The target is a cyclic nucleotide-binding domain-containing protein from Chromatiaceae, possibly just one domain of it: MAENRLRMLQQTPLLGGVRDDIVEFLLEQVRTVFLKEGDFLFIEDDPGDAMYVLEKGQVAILKQWNDVYYRLNYLNVGDSIGEMSLIDLGRRSASVLAMTDCAAIELNHNAIMRLYERDLEQFALVQMNIGRELSRRLRVTDESMFRELIRAEQIPQH

The starting design is a 64-residue minibinder: MTLEEFEELLAGDYTIDEMAEVVDAINLFIVEEFRKGVPREELMKLFKAVQKKMRSFVKKQLSN

Co-folded model of the target and the binder:
């Protein structure tokens, strides 16, 4: 049980390369969030200060446009959810809907700040992981803006 | 790297590709200062400046 959670967290971009004892420390700071099918983990434009790792079930990533929900993707066990709000402490960019009963590990900003007091060098590693994931996510967004320019000259696809 | 160089890096404008390298460099500088014995209270101020830079960078990129 704890070993599975440890490995699951270490496979996320945020905690890649973080030592086992540090991930164990973070697991003492987390809580499990349970969702029933049809519940929202969070809604677009909610304030966010946490990320999640899905332990059980499936969620859908939804975007709202003119009061209509569009499904962008499904996320499954082992996938991370909402890490951008942890990185930039901004508003949620999409809604997350439980397609089944779900359980997720919640890792909030405060838990990351407690890591600083525990192990400054591992905290610095997490900050470097944040920088890399931030650049990766923004690069995808930049490519999406290029696709929007092409789409604006044509009819939207997908 | 010196504290002046740290401040110059922090003040710069960067592309998306450059930002990860800058974040790596400034975090490694802070780790080096920790290893030299700089108090945690002083280092927290530097880490907070990095976090603020990342937040400002994201907001700028998304608003363009």
């Amino acid at each position: 049980m704890a070993e599975n959670r440890l490995r699951m967290l270490q496979q996320t971009p945020l905690l890649g390369g973080v030592r086992d004892d540090i991930v164990e420390f973070l697991l003492e700071q987390v809580r499990t969030v349970f969702l029933k099918e049809g519940d929202f983990l969070f809604i677009e434009d909610d304030p966010g200060d946490a990320m999640y790792v899905l332990e059980k079930g499936q969620v859908a990533i939804l975007k709202q446009w003119n009061d209509v929900y569009y499904r962008l993707n499904y996320l499954n066990v082992g996938d991370s959810i909402g890490e951008m709000s942890l990185i930039d402490l901004g508003r949620r960019s999409a809604s997350v809907l439980a397609m089944t009963d779900c359980a997720a590990i919640e890792l909030n900003h405060n838990a990351i700040m407690r890591l600083y007091e525990r192990d400054l060098e591992q905290f610095a590693l997490v900050q470097m992981n944040i920088g890399r994931e931030l650049s990766r996510r923004l690069r995808v967004t930049d490519e999406s803006m290029f696709r929007e320019l092409i789409r604006a000259e044509q009819i939207p696809q997908h | 790297m010196t504290l002046e160089e740290f401040e110059e890096l922090l003040a710069g404008d960067y592309t998306i590709d450059e930002m990860a390298e800058v974040v790596d460099a400034i975090n490694l500088f802070i780790v080096e200062e920790f290893r030299k014995g700089v108090p945690r209270e002083e280092l927290m101020k530097l880490f907070k400046a990095v976090q603020k830079k990342m937040r400002s960078f994201v907001k700028k990129q998304l608003s363009n």

The site is mostly helical. It offers hydrophobic side chains, including target M113, Y116, L120, F123, M128, L134 and L138, among the charged E117, E121, R132 and R139, with a loop at I87 to L89 nearby. The binder meets it with its second and third helices.

Every structure and every effect on binding described here comes from computation rather than experiment. Each round mutates the reference, the best binder so far, and mutations carry forward only if they improve on it.

Binder M44 lies against target M113 and Y116, with a backbone hydrogen bond to Y116. Should M44→K be considered a gain-of-binding variant?

No, it is predicted to lose binding. The lysine keeps both interactions with target Y116 and adds a salt bridge to E117, but gives up M113. The new charge pair probably does not repay the lost hydrophobic contact.

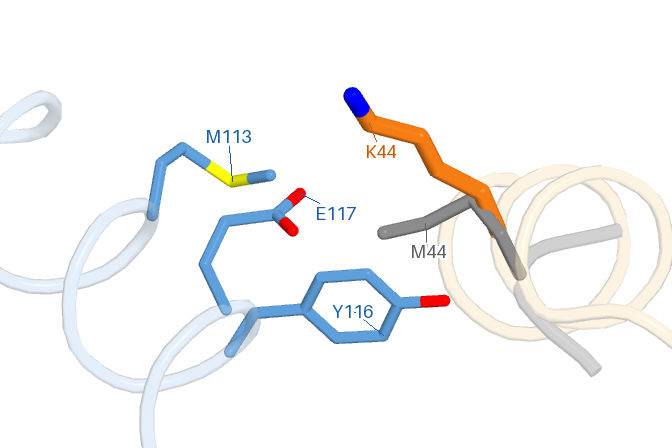
M44→K beside target M113, Y116 and E117, with the old side chain gray, the new one orange and target residues blue. Only one of the repeated predictions is pictured each time, with dashes for its possible hydrogen bonds; the discussion ignores those that don't recur across predictions.

Binder I16 touches target S135, L138 and R139 and has a backbone hydrogen bond to S135, while binder R40 hydrogen-bonds with target Y116. Does I16→T + R40→L make this binder stickier?

No, it is predicted to be far less sticky, and its placement becomes uncertain. Threonine offers less hydrophobic surface and leucine cannot make side-chain hydrogen bonds, so either could be responsible.

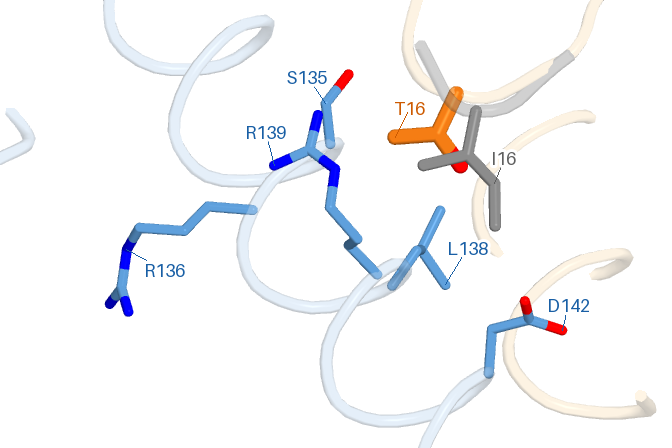
I16→T, overlaid on the reference pose, near target S135, L138 and R139.

Binder Q51 only grazes target F123 and Q127. Would you expect Q51→R to destabilise the complex?

No, predicted stability stays about the same. The arginine reaches I87 in the target's loop, so there seems to be room for a longer side chain, but little reward for it. The reference keeps Q51.

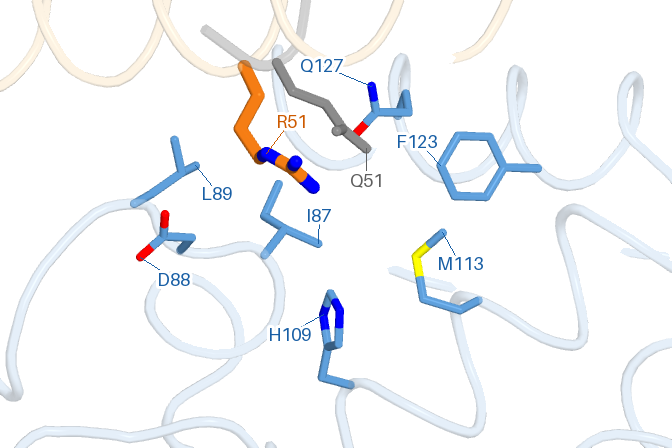
Q51→R with target I87, F123, Q127 and their neighbours.

Binder D24 rests against target M128 and forms a salt bridge with R132. Should D24→F count as a gain-of-binding variant?

No, the predicted loss is large, and no reliable bound arrangement emerges. Although a ring might suit the methionine, it removes the arginine's charge partner and adds considerable bulk, both plausible costs.

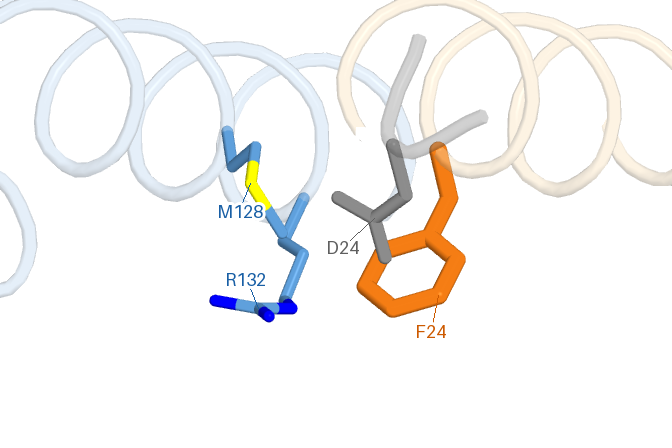
D24→F beside target M128 and R132.

Binder M54, in the third helix, contacts target L134. Does M54→F make the binder stickier?

No, it is modelled as much less sticky. The phenylalanine only brushes target G131 and L134. A rigid ring apparently cannot settle where the flexible methionine does, so hydrophobicity alone seems insufficient.

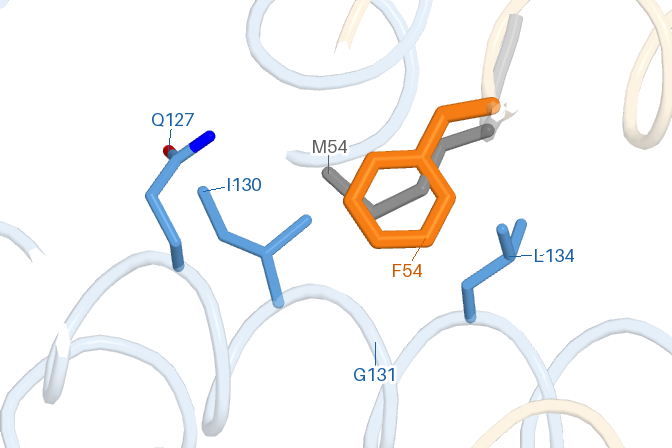
M54→F among target Q127, I130, G131 and L134.

Binder L28, in the second helix, leans on target M128. Would you expect L28→F to destabilise the complex?

Yes, the prediction is a large destabilisation. The ring still meets target M128, while binder R40 gains packing against target Y116, and binder R55 gains contact with target M84 and a salt bridge to D88. These contacts do not explain the loss, and they warn against equating more contacts with a better design.

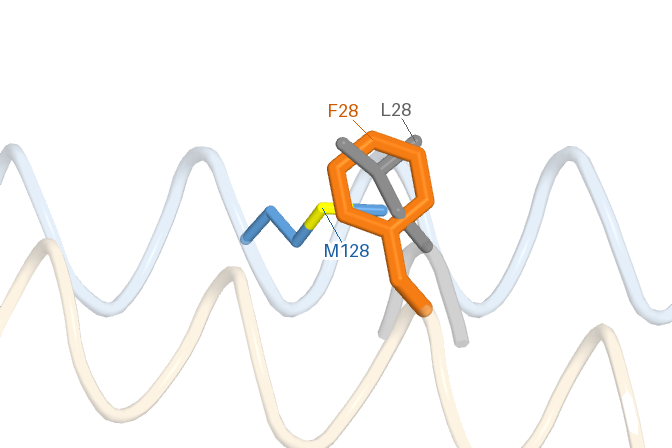
L28→F beside target M128.

Binder R35 forms a salt bridge with target E121. Is R35→H a gain-of-binding variant?

No, the predicted effect is neutral, and R35 stays. Histidine touches target E121 and hydrogen-bonds to it, which may compensate for the salt bridge. Elsewhere, binder I16 loses contact with target R139, and binder F34 with target E121.

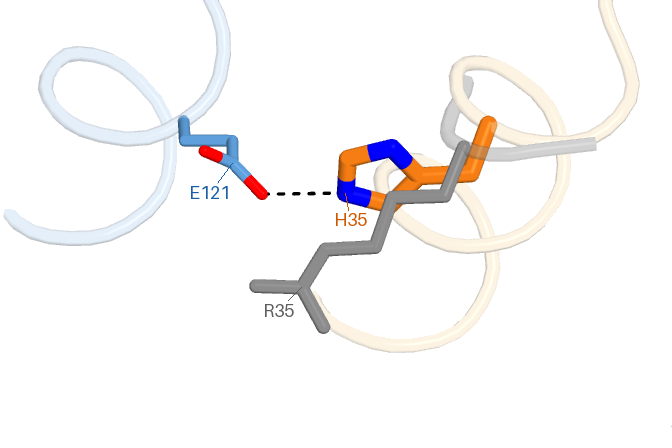
R35→H beside target E121.

Binder M54 offers an uncharged side chain to target L134. Does M54→K make the binder stickier?

No, it is predicted to be far less sticky, with no dependable placement. Lysine is long and flexible like methionine, but its charged tip probably sits poorly on this hydrophobic patch. Flexibility alone seems insufficient too.

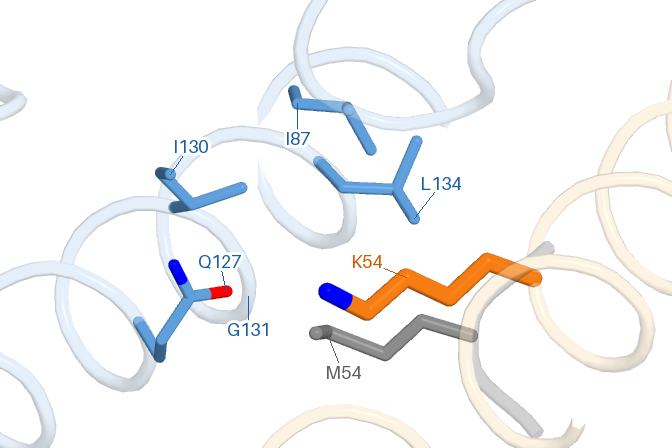
M54→K among target I87, I130, G131 and L134.

Binder L43 touches target L120, and at the other end of the site binder L62 touches target L138. Would you expect L43→M + L62→S to destabilise the complex?

Yes, severe destabilisation is predicted, and the bound geometry is unclear. One mutation reshapes a hydrophobic contact and the other substitutes a small polar group, but their effects cannot be separated.

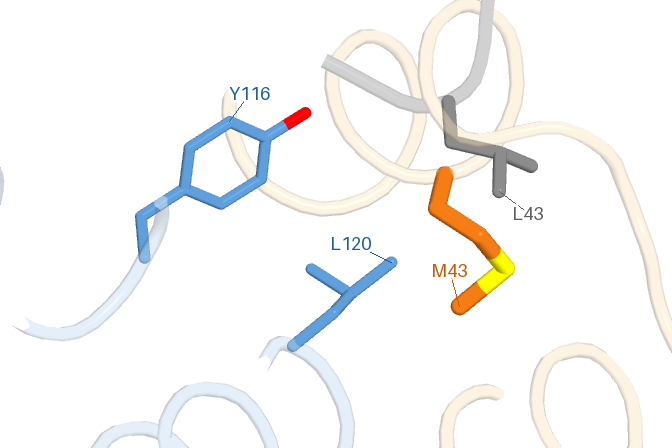
L43→M near target Y116 and L120.

Binder F47 nestles among target Y116, L120, F123 and A124. Should F47→M be considered a gain-of-binding variant?

No, computed binding falls sharply, and the binder cannot be placed with confidence. This partly aromatic pocket probably needs a broad, flat ring that methionine cannot imitate.

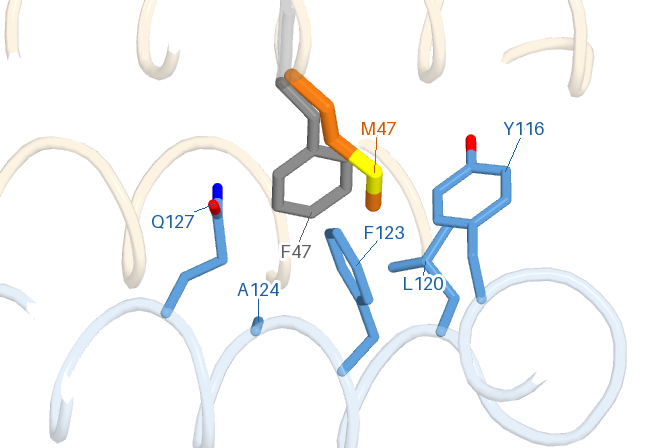
F47→M, overlaid on the reference pose, with target Y116, L120, F123, A124 and Q127.

Binder A20 sits against target R132, and binder L43 against target L120. Does A20→N + L43→K make the binder stickier?

No, the prediction is much weaker binding, without a trustworthy structure. Asparagine may crowd a close approach between helices, and lysine brings charge to a hydrophobic contact. Either or both could matter.

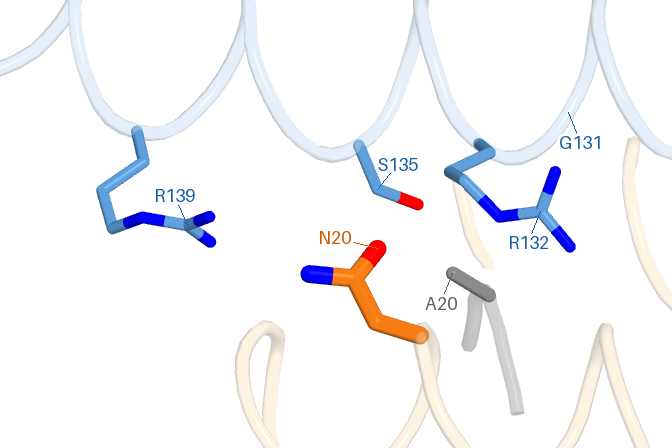
A20→N near target G131, R132, S135 and R139.

Binder L28 and M54 contact target M128 and L134, respectively. Would you expect L28→M + M54→S to destabilise the complex?

Yes, it is modelled as far less stable, with the binder's position unresolved. Serine is probably too short and polar to replace methionine, consistent with the other losses at binder position 54, although L28→M may contribute.

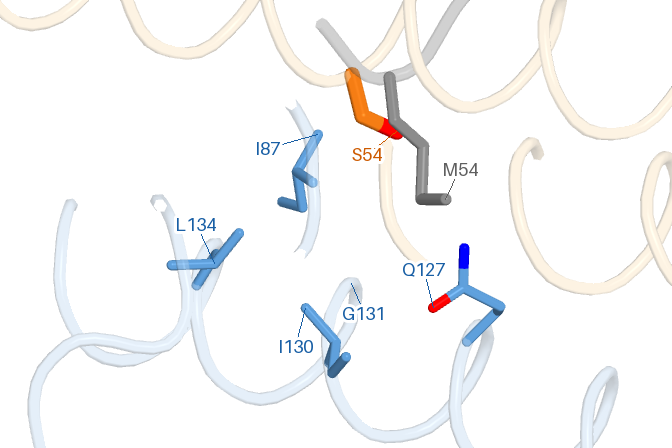
M54→S among target I87, I130, G131 and L134.

Binder Q61, near the end of the third helix, lies against target L138. Should Q61→L count as a gain-of-binding variant?

No, a large loss is predicted. The leucine still touches target L138, and binder R40 gains contact with target E117. Pairing two leucines looks chemically reasonable, and the contacts leave this result unexplained.

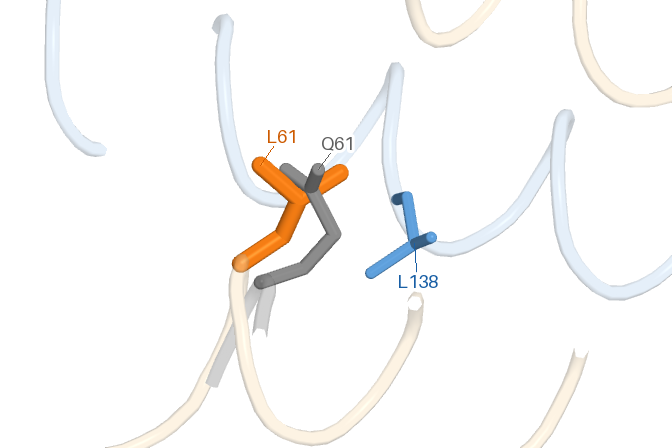
Q61→L beside target L138.

Binder M44 contacts target M113 and Y116, while binder F47 occupies the adjoining pocket between target Y116, L120, F123 and A124. Does M44→I + F47→Y make the binder stickier?

No, it is computed to be far less sticky, and no clear binding mode emerges. Isoleucine branches near the backbone and has less reach, while tyrosine may push a hydroxyl into nonpolar surroundings. Neither can be blamed alone.

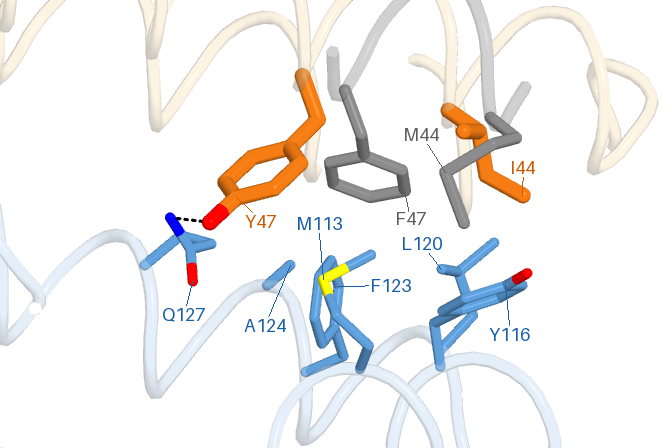
M44→I + F47→Y with target M113, Y116, L120, F123, A124 and Q127.

Binder N27 rests on target M128. Would you expect N27→Q to destabilise the complex?

Yes, predicted stability drops steeply, and the placement becomes unreliable. Glutamine keeps the amide and adds just one methylene, which suggests that side-chain length is tightly constrained here.

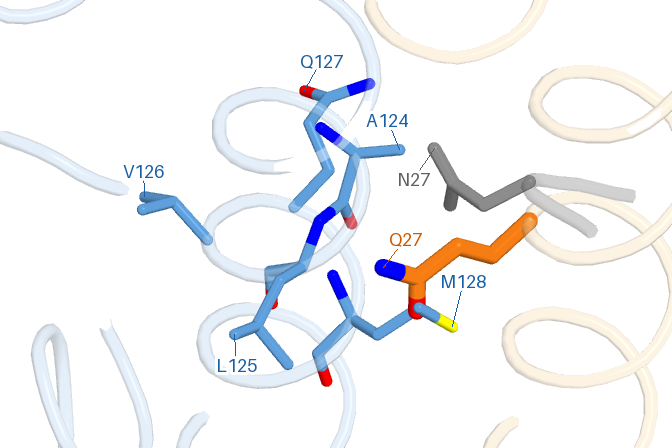
N27→Q, overlaid on the reference pose, beside target A124 through M128.

Binder A20 touches target R132, and binder V58 touches target L134. Is A20→L + V58→A a gain-of-binding variant?

No, it is predicted to lose a great deal of binding. Both new residues keep those partners, but binder I16 loses its backbone hydrogen bond to target S135, and binder F34 loses contact with target E121. The larger leucine may nudge the second helix out of position, or the smaller alanine may cover target L134 less well.

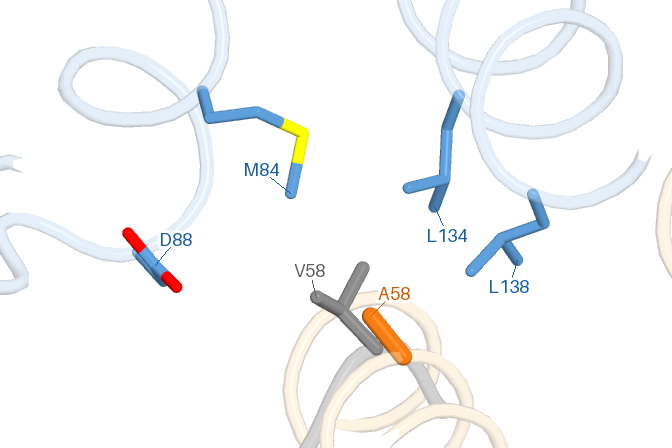
V58→A near target M84, D88, L134 and L138.

Binder M19 makes only glancing contact with target S135, while binder F34 lies against target L120 and E121. Does M19→L + F34→Y make the binder stickier?

Yes, it is predicted to be stickier, and it becomes the reference. L19 skims target G131 and S135, and Y34 keeps the old ring's partners. Binder Q51 now meets target I87, and binder R55 gains a salt bridge to target D88 and contact with G90. Tyrosine may suit a partly polar edge, or leucine may adjust how the helices sit, but neither mutation is tested alone.

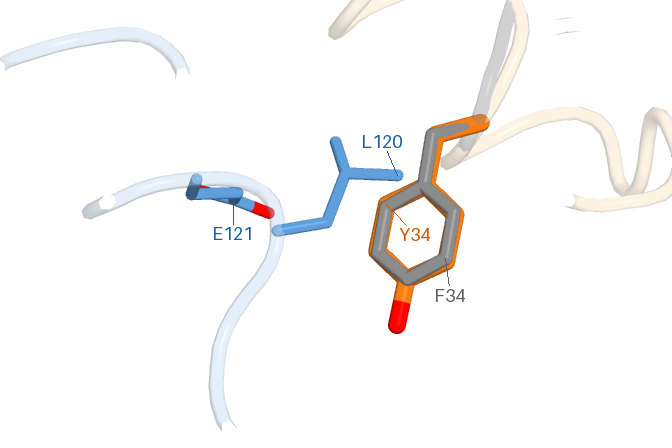
F34→Y beside target L120 and E121, with the earlier binder overlaid on the variant's pose.

Binder I26, in the second helix, has no consistent contact with the target. Would you expect I26→A, added to M19→L + F34→Y, to destabilise the complex?

No, the complex is predicted to be stabilised, and this variant becomes the reference. A26 has no steady target partner either. Binder R55 exchanges its interactions with target D88 and G90 for contact with L89. The contacts do not clearly explain the gain, though a smaller side chain might let the binder's helices settle differently.

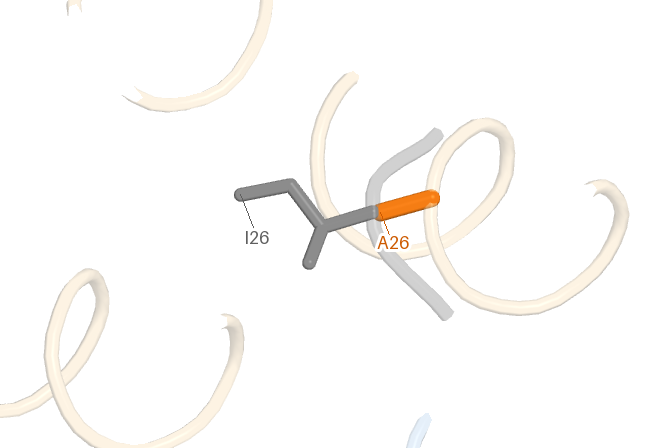
I26→A, with no target residue close enough to draw.

The best design overall carries M19→L + I26→A + F34→Y and is predicted to bind far better than the start, with a confidently modelled interface: MTLEEFEELLAGDYTIDELAEVVDAANLFIVEEYRKGVPREELMKLFKAVQKKMRSFVKKQLSN

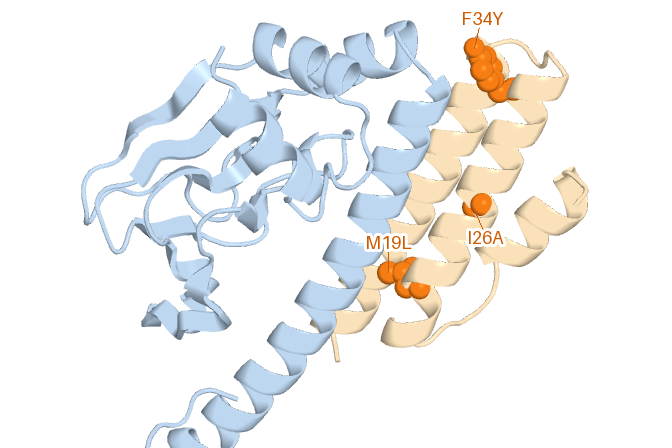
The whole final complex, with the target pale blue, the binder pale orange and side chains that differ from the start as orange spheres.

Against this target, the predictions favor closely fitted hydrophobic side chains. On the binder's third helix, that means phenylalanine at 47 for the pocket around target Y116 and F123, leucine at 43 for target L120, and methionines at 44 and 54 for target M113 and L134. On the second helix, binder I16 lies by target S135 and L138, a small A20 faces target R132, N27 and L28 cover target M128, and an aromatic residue at 34 meets target L120 and E121. The evidence for positions 16, 20, 34 and 43 comes only from paired mutations.

Polar contacts complete the favored interface. Binder D17 and D24 pair with target R139 and R132, binder R40 and Q51 hydrogen-bond to target Y116 and Q127, and either arginine or histidine at 35 serves target E121.

The predictions disfavor lysine at binder position 44 or 54, phenylalanine at 24, 28 or 54, removing the ring at 47, lengthening N27, and replacing Q61 with leucine. They favor preserving the central contacts while making modest changes at the margins of the interface and away from it.